Q: The target is replication factor A protein 3 from Polyporaceae.

Target sequence: MADHRSPRVNKALMANYPGQTVRLIAKLITFKDNIAIVEASDGGELEVRLLTDFNHASTYLEVIGQVVDERTIKMAQYVNLGDDVDMKLADQMVQIWHDARFTGVF

Starting nanobody sequence: ELQLVESGGGLVQAGGSLTVSCAASGRSFSDNPLGWSRQAPGKERELVAVISTGGSALYADTVKGRFTISRDNAKNTLYLQMNSLKPEDTAMYYCAAVNTETYLLEYWGQGTQVTVSG

Predicted structure:
């Protein structure tokens, strides 16, 4: 419910949102046990602490979760985005989301 | 359902002007922010301009002051007016709609080629 208002972030923006729920577009790099290493839209790597019933279906996902620190998210939800996401364009859209000229219009 | 078709590309001399357009069918795009991107040979696709549902626009620095994005929701059409064209603007130009849940550019058209000769 409140997820549509959660900030959209890349790796660099993580430090601005300690303890807050954020949305992050991620490419899955490795997954072992309940820990994933992902690459965010700006190329930054971070750790995602996964749900115990995580059932990955695609290379790219949107992670919705609480920022633990600048390098770690505790995932609460995810959305499978498929296998073909243009991450450079995704990062440009993150930057636009934070742009004051678009405040209240996205 | 949503289908986008770009048109208006062509060959133009440096310093010239060209307008490309993108027509939507299947459903209205009036509820979506829209954008233009381009891909030059051997390069990654890059964002050119984005326009909000209310008409506010942002441009890549490389085109700011030369390109104008606009939308006509009644005609379900997006435009890109390109002035002062440079050879570096040579690319396939694509339109897309922003998915309002993920904020990714989605619903891509097939593209229209713009070639700027010096």
């Amino acid at each position: 419910m409140a997820d549509h208002r959660s900030p959209r972030v890349n790796k660099a923006l993580m430090a601005n949102y300690p303890g807050q729920t954020v949305r992050l577009i991620a490419k899955l790099i490795t997954f072992k046990d309940n820990i994933a290493i992902v690459e965010a839209s700006d190329g930054g790597e971070l750790e995602v602490r996964l749900l115990t019933d995580f059932n990955h279906a695609s290379t790219y996902l949107e992670v919705i979760g609480q920022v633990v620190d600048e390098r770690t998210i505790k995932m609460a939800q995810y959305v499978n985005l498929g296998d073909d996401v243009d991450m450079k364009l995704a990062d440009q859209m993150v930057q636009i989301w934070h742009d004051a000229r678009f405040t209240g219009v996205f | 359902e949503l289908q986008l078709v770009e048109s208006g590309g062509g060959l133009v001399q440096a310093g010239g002007s060209l307008t490309v357009s993108c027509a939507a069918s299947g459903r209205s795009f009036s509820d979506n922010p829209l954008g233009w991107s381009r891909q030059a040979p051997g390069k990654e696709r890059e964002l050119v301009a984005v326009i909000s549902t209310g008409g506010s626009a942002l441009y890549a620095d490389t085109v700011k002051g030369r390109f104008t994005i606009s939308r006509d929701n009644a005609k379900n059409t997006l435009y890109l007016q390109m002035n002062s064209l440079k050879p570096e603007d040579t690319a396939m130009y694509y339109c897309a709609a922003v998915n309002t849940e993920t904020y990714l550019l989605e619903y891509w058209g097939q593209g229209t080629q713009v070639t700027v000769s010096g």

All structures and binding outcomes here are computed predictions, not laboratory measurements.

With each chain numbered sequentially, what does D31E+Y103K do to the binder?

A: It ranks far worse. Binder Y103, in CDR3, lies against target R8, W97 and F106, while D31 in CDR1 has no steady contact. The mutant cannot be placed with confidence. Lysine probably suits that aromatic patch poorly, though the two mutations are not separated.

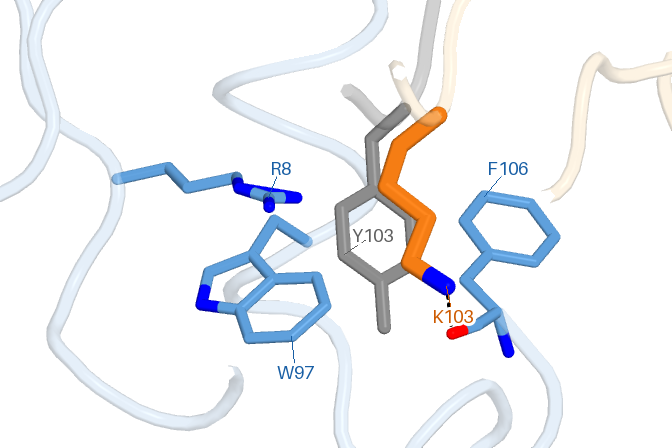
Y103K beside target R8, W97 and F106, with the old side chain gray, the new one orange and target residues blue. The close-ups each come from a single predicted structure, whose polar contacts are dashed; only those that persist from model to model count as bonds in the text.

Q: What about T53S+Y103R?

A: This mutant is far less likely to bind, by the model, and has no reliable pose either. Binder T53 in CDR2 only grazes target V105, so suspicion again falls on trading the ring at 103 for a positive charge near target R8.

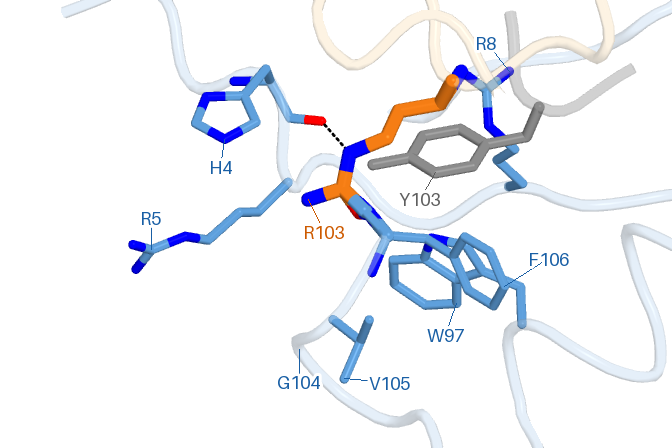
Y103R with target R8, W97 and F106.

Q: How does P33L fare?

A: It ranks worse. In CDR1, the binder's proline touches target F106, and leucine also reaches target F102 and V105. However, binder E101 loses its backbone hydrogen bond to target R8, and binder L104 leaves target L81. Those losses may outweigh the added packing.

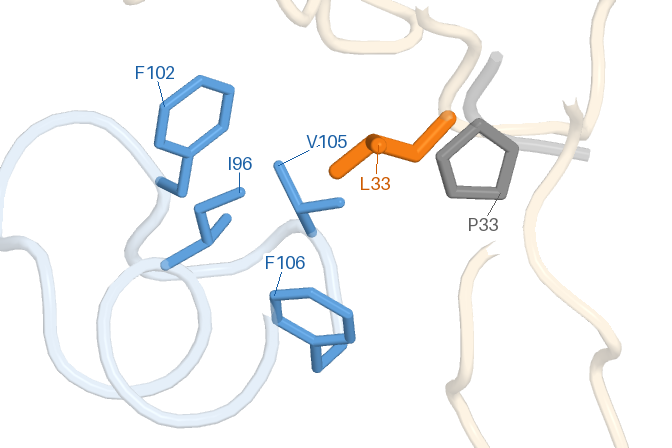
P33L with target F102, V105 and F106.

Q: And S56T+L105F?

A: The pair is predicted to be harmful. Binder S56 in CDR2 brushes target R101 and F102, while L105 in CDR3 rests on target helix residues L89 and M93. The mutant has no dependable pose, so contacts cannot show which mutation is responsible.

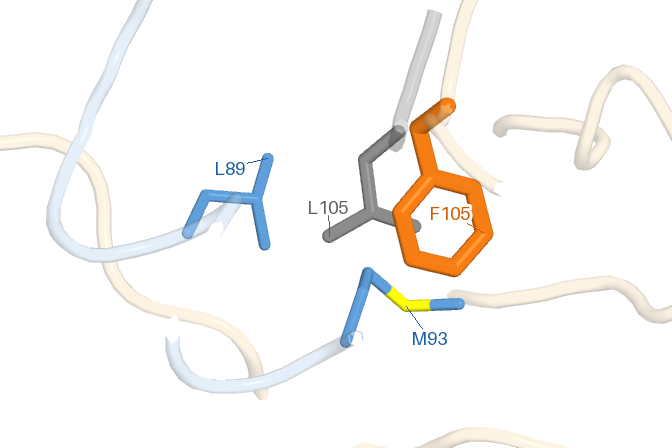
L105F with target L89 and M93.

Q: What happens with T53Y+L104W?

A: A weaker binder is expected. Binder L104 fits against target I25, L81 and A90, and tryptophan may be too bulky there. That is tentative, since binder position 53 grows too and the mutant's placement is uncertain.

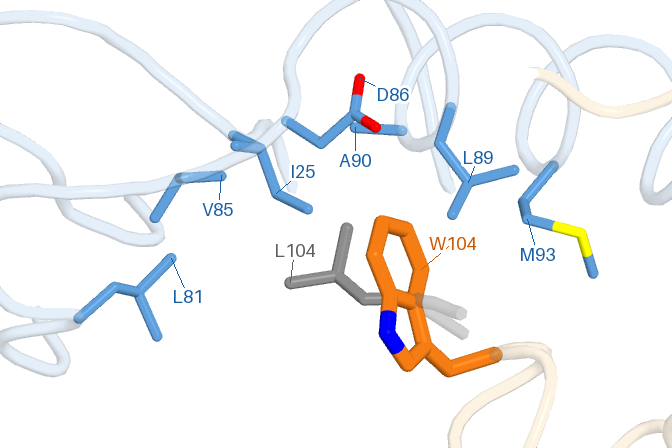
L104W with target I25, L81 and A90.

Q: What does T102H+Y103L+L105F do?

A: It is predicted to be harmless, ranking about level, so the parent sequence stays. In CDR3, H102 turns a glancing contact into a hydrogen bond to target E62 and packing against V79 and L81. Binder L103 keeps the tyrosine's partners and adds target M93. Meanwhile, binder F105 holds target M93 but loses L89, and framework L47 drops its backbone hydrogen bond to target Q92. Gains and losses may cancel.

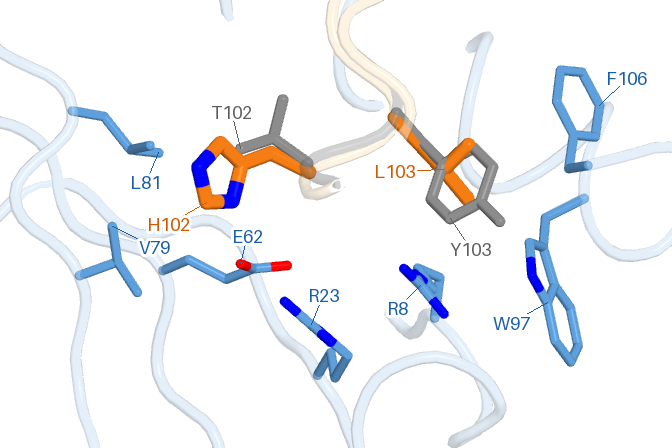
Y103L and T102H with target R8, E62, L81, W97 and F106.

Q: And T102K alone?

A: It ranks worse. The binder's threonine skims target I25, E62 and L81, whereas lysine lies against L81 and makes a backbone hydrogen bond to target R8. These contacts do not explain the decline.

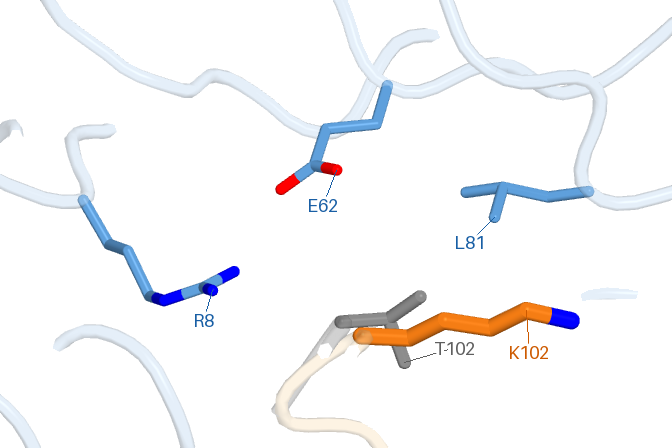
T102K with target R8, E62 and L81.

Q: How does P33L+A57Y+L105F compare?

A: It ranks better and becomes the parent sequence. Binder L33 spans target M93, F102 and F106, where proline meets only F106. Binder F105 retains target L89 and M93, and Y57 in CDR2, like the alanine, hardly touches the target. Neighbouring S56 gains a hydrogen bond to the backbone of target R101 and contact with F102, although binder L47 and E101 lose their backbone hydrogen bonds and L58 leaves target D99. Since P33L alone ranks worse, the benefit seems to need at least one of the other mutations.

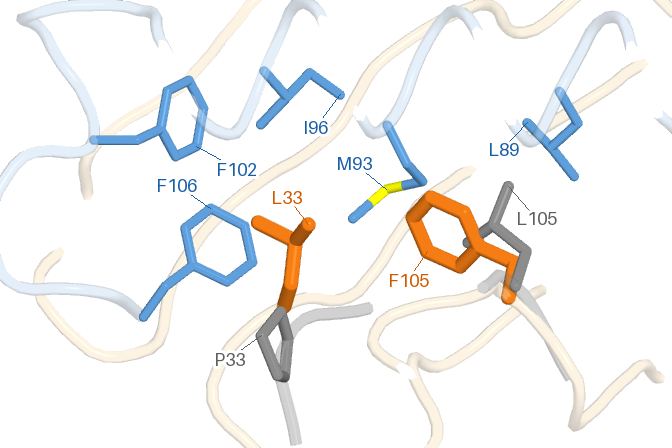
P33L and L105F with target L89, M93, F102 and F106.

Q: What does T53S+Y103L do to that parent sequence?

A: It is predicted to be helpful, and both mutations are carried forward. Binder position 53 has no steady contact either way. Binder Y103 here touches target R8 and F106, while leucine adds M93, V94 and W97, suggesting a closer fit to this hydrophobic patch. Binder T100 gains target F106, and E101 gains backbone hydrogen bonds to target R8 and R23, though binder L33 and L104 lose some packing. Leucine is the likelier cause, but its effect is not isolated.

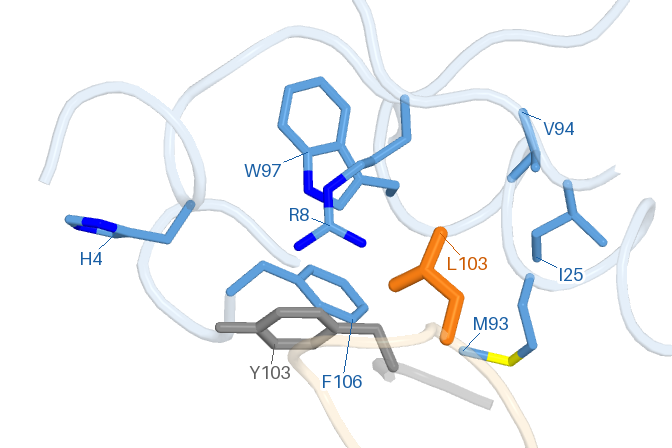
Y103L with target R8, M93, V94, W97 and F106.

Q: What about S52V+F105M?

A: The mutant is expected to be a much weaker binder. In CDR2, valine presses on target F102 and V105, which serine only brushes, but binder L33 loses target V105. Binder position 105 switches from target M93 to L89. Either crowding by valine or the loss of M93 could contribute.

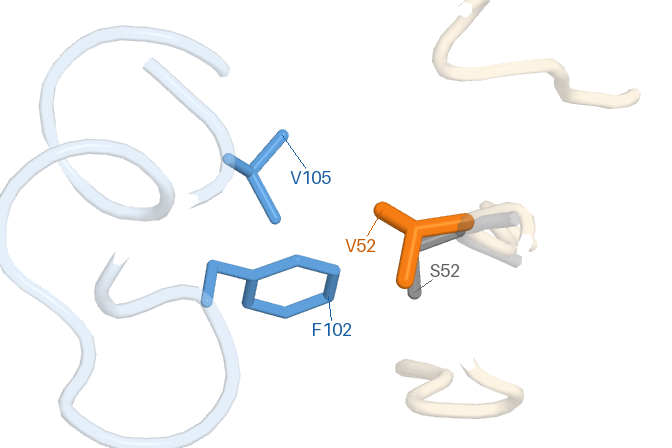
S52V with target F102 and V105.

Q: And S28G?

A: It ranks about the same and is not kept. Neither residue at this CDR1 position makes a lasting contact with the target.

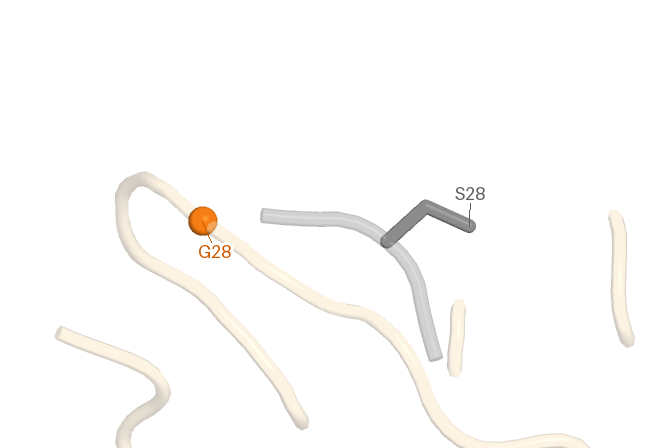
S28G, with the old binder laid onto the new pose and no target residue near enough to draw.

Q: How does L33W+L58V+F105M fare?

A: It is less likely to bind, by the model. Binder W33 keeps target F102, V105 and F106, and binder V58 keeps target I96 and F102, but methionine again trades target M93 for L89. Binder S56 and E101 lose hydrogen bonds to target R101 and R23 respectively, and binder T100 leaves target F106. Framework K64 also approaches target R101, where the like charges may repel.

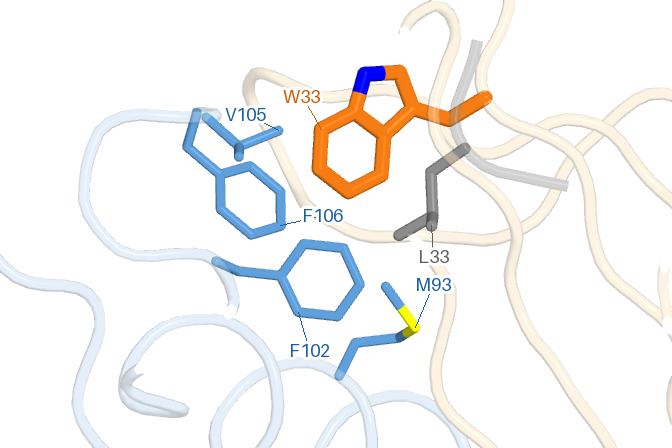
L33W with target F102, V105 and F106.

Q: What happens with L58Y+L103Q+F105L?

A: It ranks far worse. Binder positions 58 and 105 keep their partners. Binder Q103 hydrogen-bonds to target W97 and still touches F106, but gives up R8, M93 and V94. Binder E101 also loses its hydrogen bond to target R8 and its salt bridge with R23. A polar contact at 103 probably cannot replace leucine's hydrophobic packing.

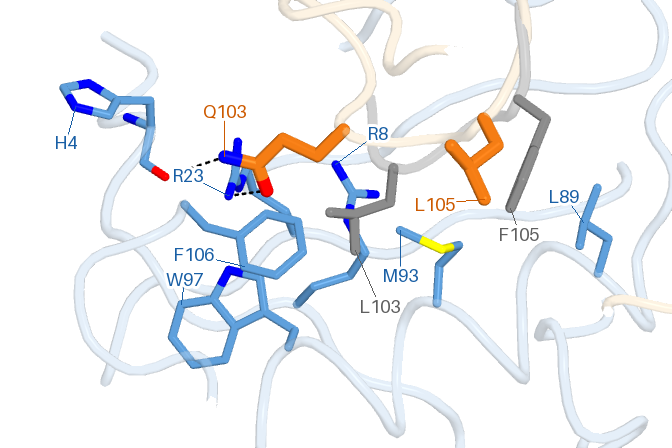
L103Q and F105L with target R8, M93, W97 and F106.

Q: What does G54S do?

A: It is predicted to be harmless but no improvement, so the parent sequence is unchanged. This CDR2 position has no steady target contact before or after.

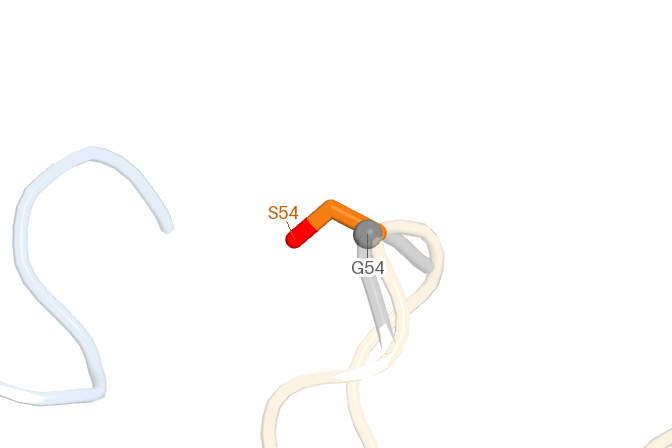
G54S, with no target residue near enough to draw.

Q: And L33Y+T102W?

A: The pair is predicted to be very harmful. Binder L33 sits against target F102, V105 and F106, and binder T102 against target L81. The larger rings may not fit, but with no trustworthy pose, neither can be singled out.

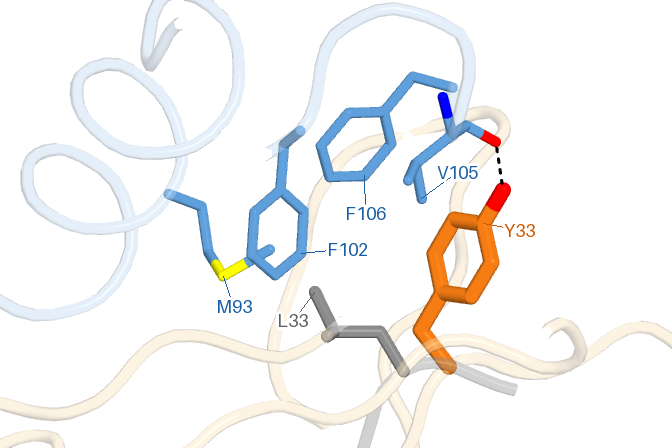
L33Y with target F102, V105 and F106.

Q: How does L33P+L103Y compare?

A: Restoring these starting residues ranks far worse. Proline keeps target F106 but loses F102 and V105, and tyrosine loses target M93 and V94. Binder E101 lets go of target R8 and R23, and binder T100 of target F106. The leucines therefore matter as a pair in this background, probably through their wider hydrophobic contact.

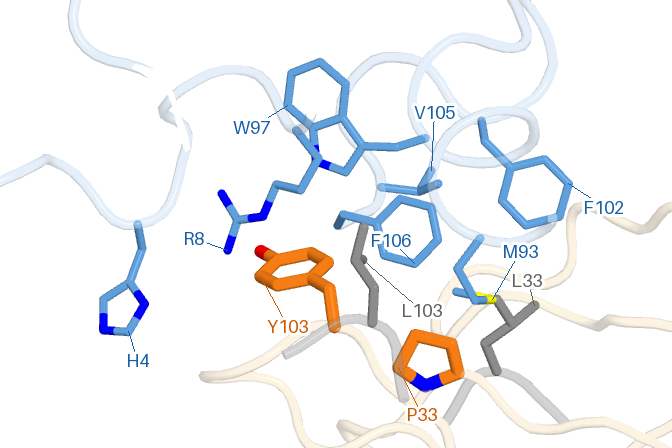
L103Y and L33P with target R8, M93, W97, F102 and F106.

Q: What about D31L?

A: It is expected to be a stronger binder and becomes the parent sequence. Neither aspartate nor leucine steadily touches the target, although nearby binder L33 regains target M93. An indirect effect on CDR1 is possible, but the contacts do not settle it.

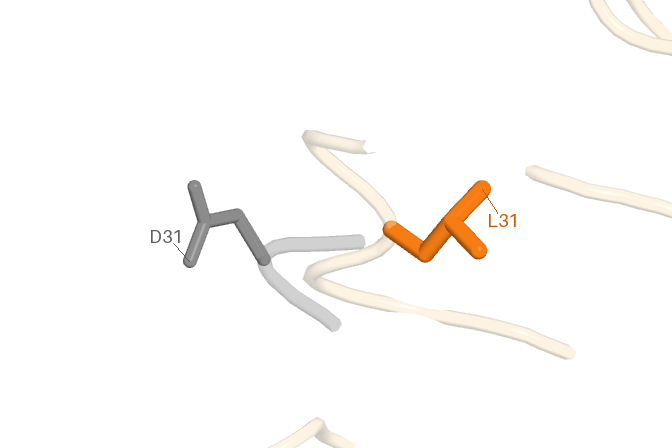
D31L, with the old binder laid onto the new pose and no target residue near enough to draw.

Q: Which design ranks best overall?

A: The one carrying D31L+P33L+T53S+A57Y+Y103L+L105F. It ranks far better than the start, and its interface is predicted with confidence.

Final sequence: ELQLVESGGGLVQAGGSLTVSCAASGRSFSLNLLGWSRQAPGKERELVAVISSGGSYLYADTVKGRFTISRDNAKNTLYLQMNSLKPEDTAMYYCAAVNTETLLFEYWGQGTQVTVSG

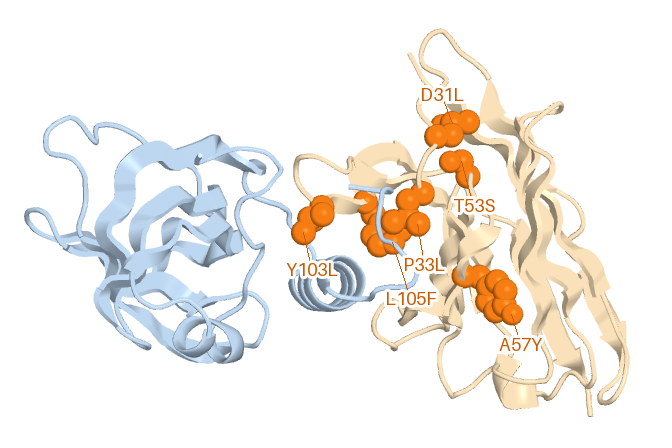
The whole final complex, with the target pale blue, the binder pale orange and side chains that differ from the start as orange spheres.

Q: What does this target want from a binder?

A: The predictions favor hydrophobic side chains covering the target helix from L89 to W97 and the loop bearing F102, V105 and F106. Leucines at binder positions 33 and 103 work together there, both reaching target M93 and F106. Around them, binder F105 covers target L89 and M93, binder L104 meets target L81 and V85, and binder V50 and L58 meet target F102. Leucine is also favored over aspartate at binder position 31, without steady contact.

The favored polar links run from binder E101 to target R8 and R23, and from binder S56 and Y57 to target R101.

In the binder, the predictions disfavor lysine at 102. They also argue against lysine, arginine or glutamine at 103, large aromatics at 33, tryptophan at 104 and methionine at 105, though each of these appears only alongside other mutations.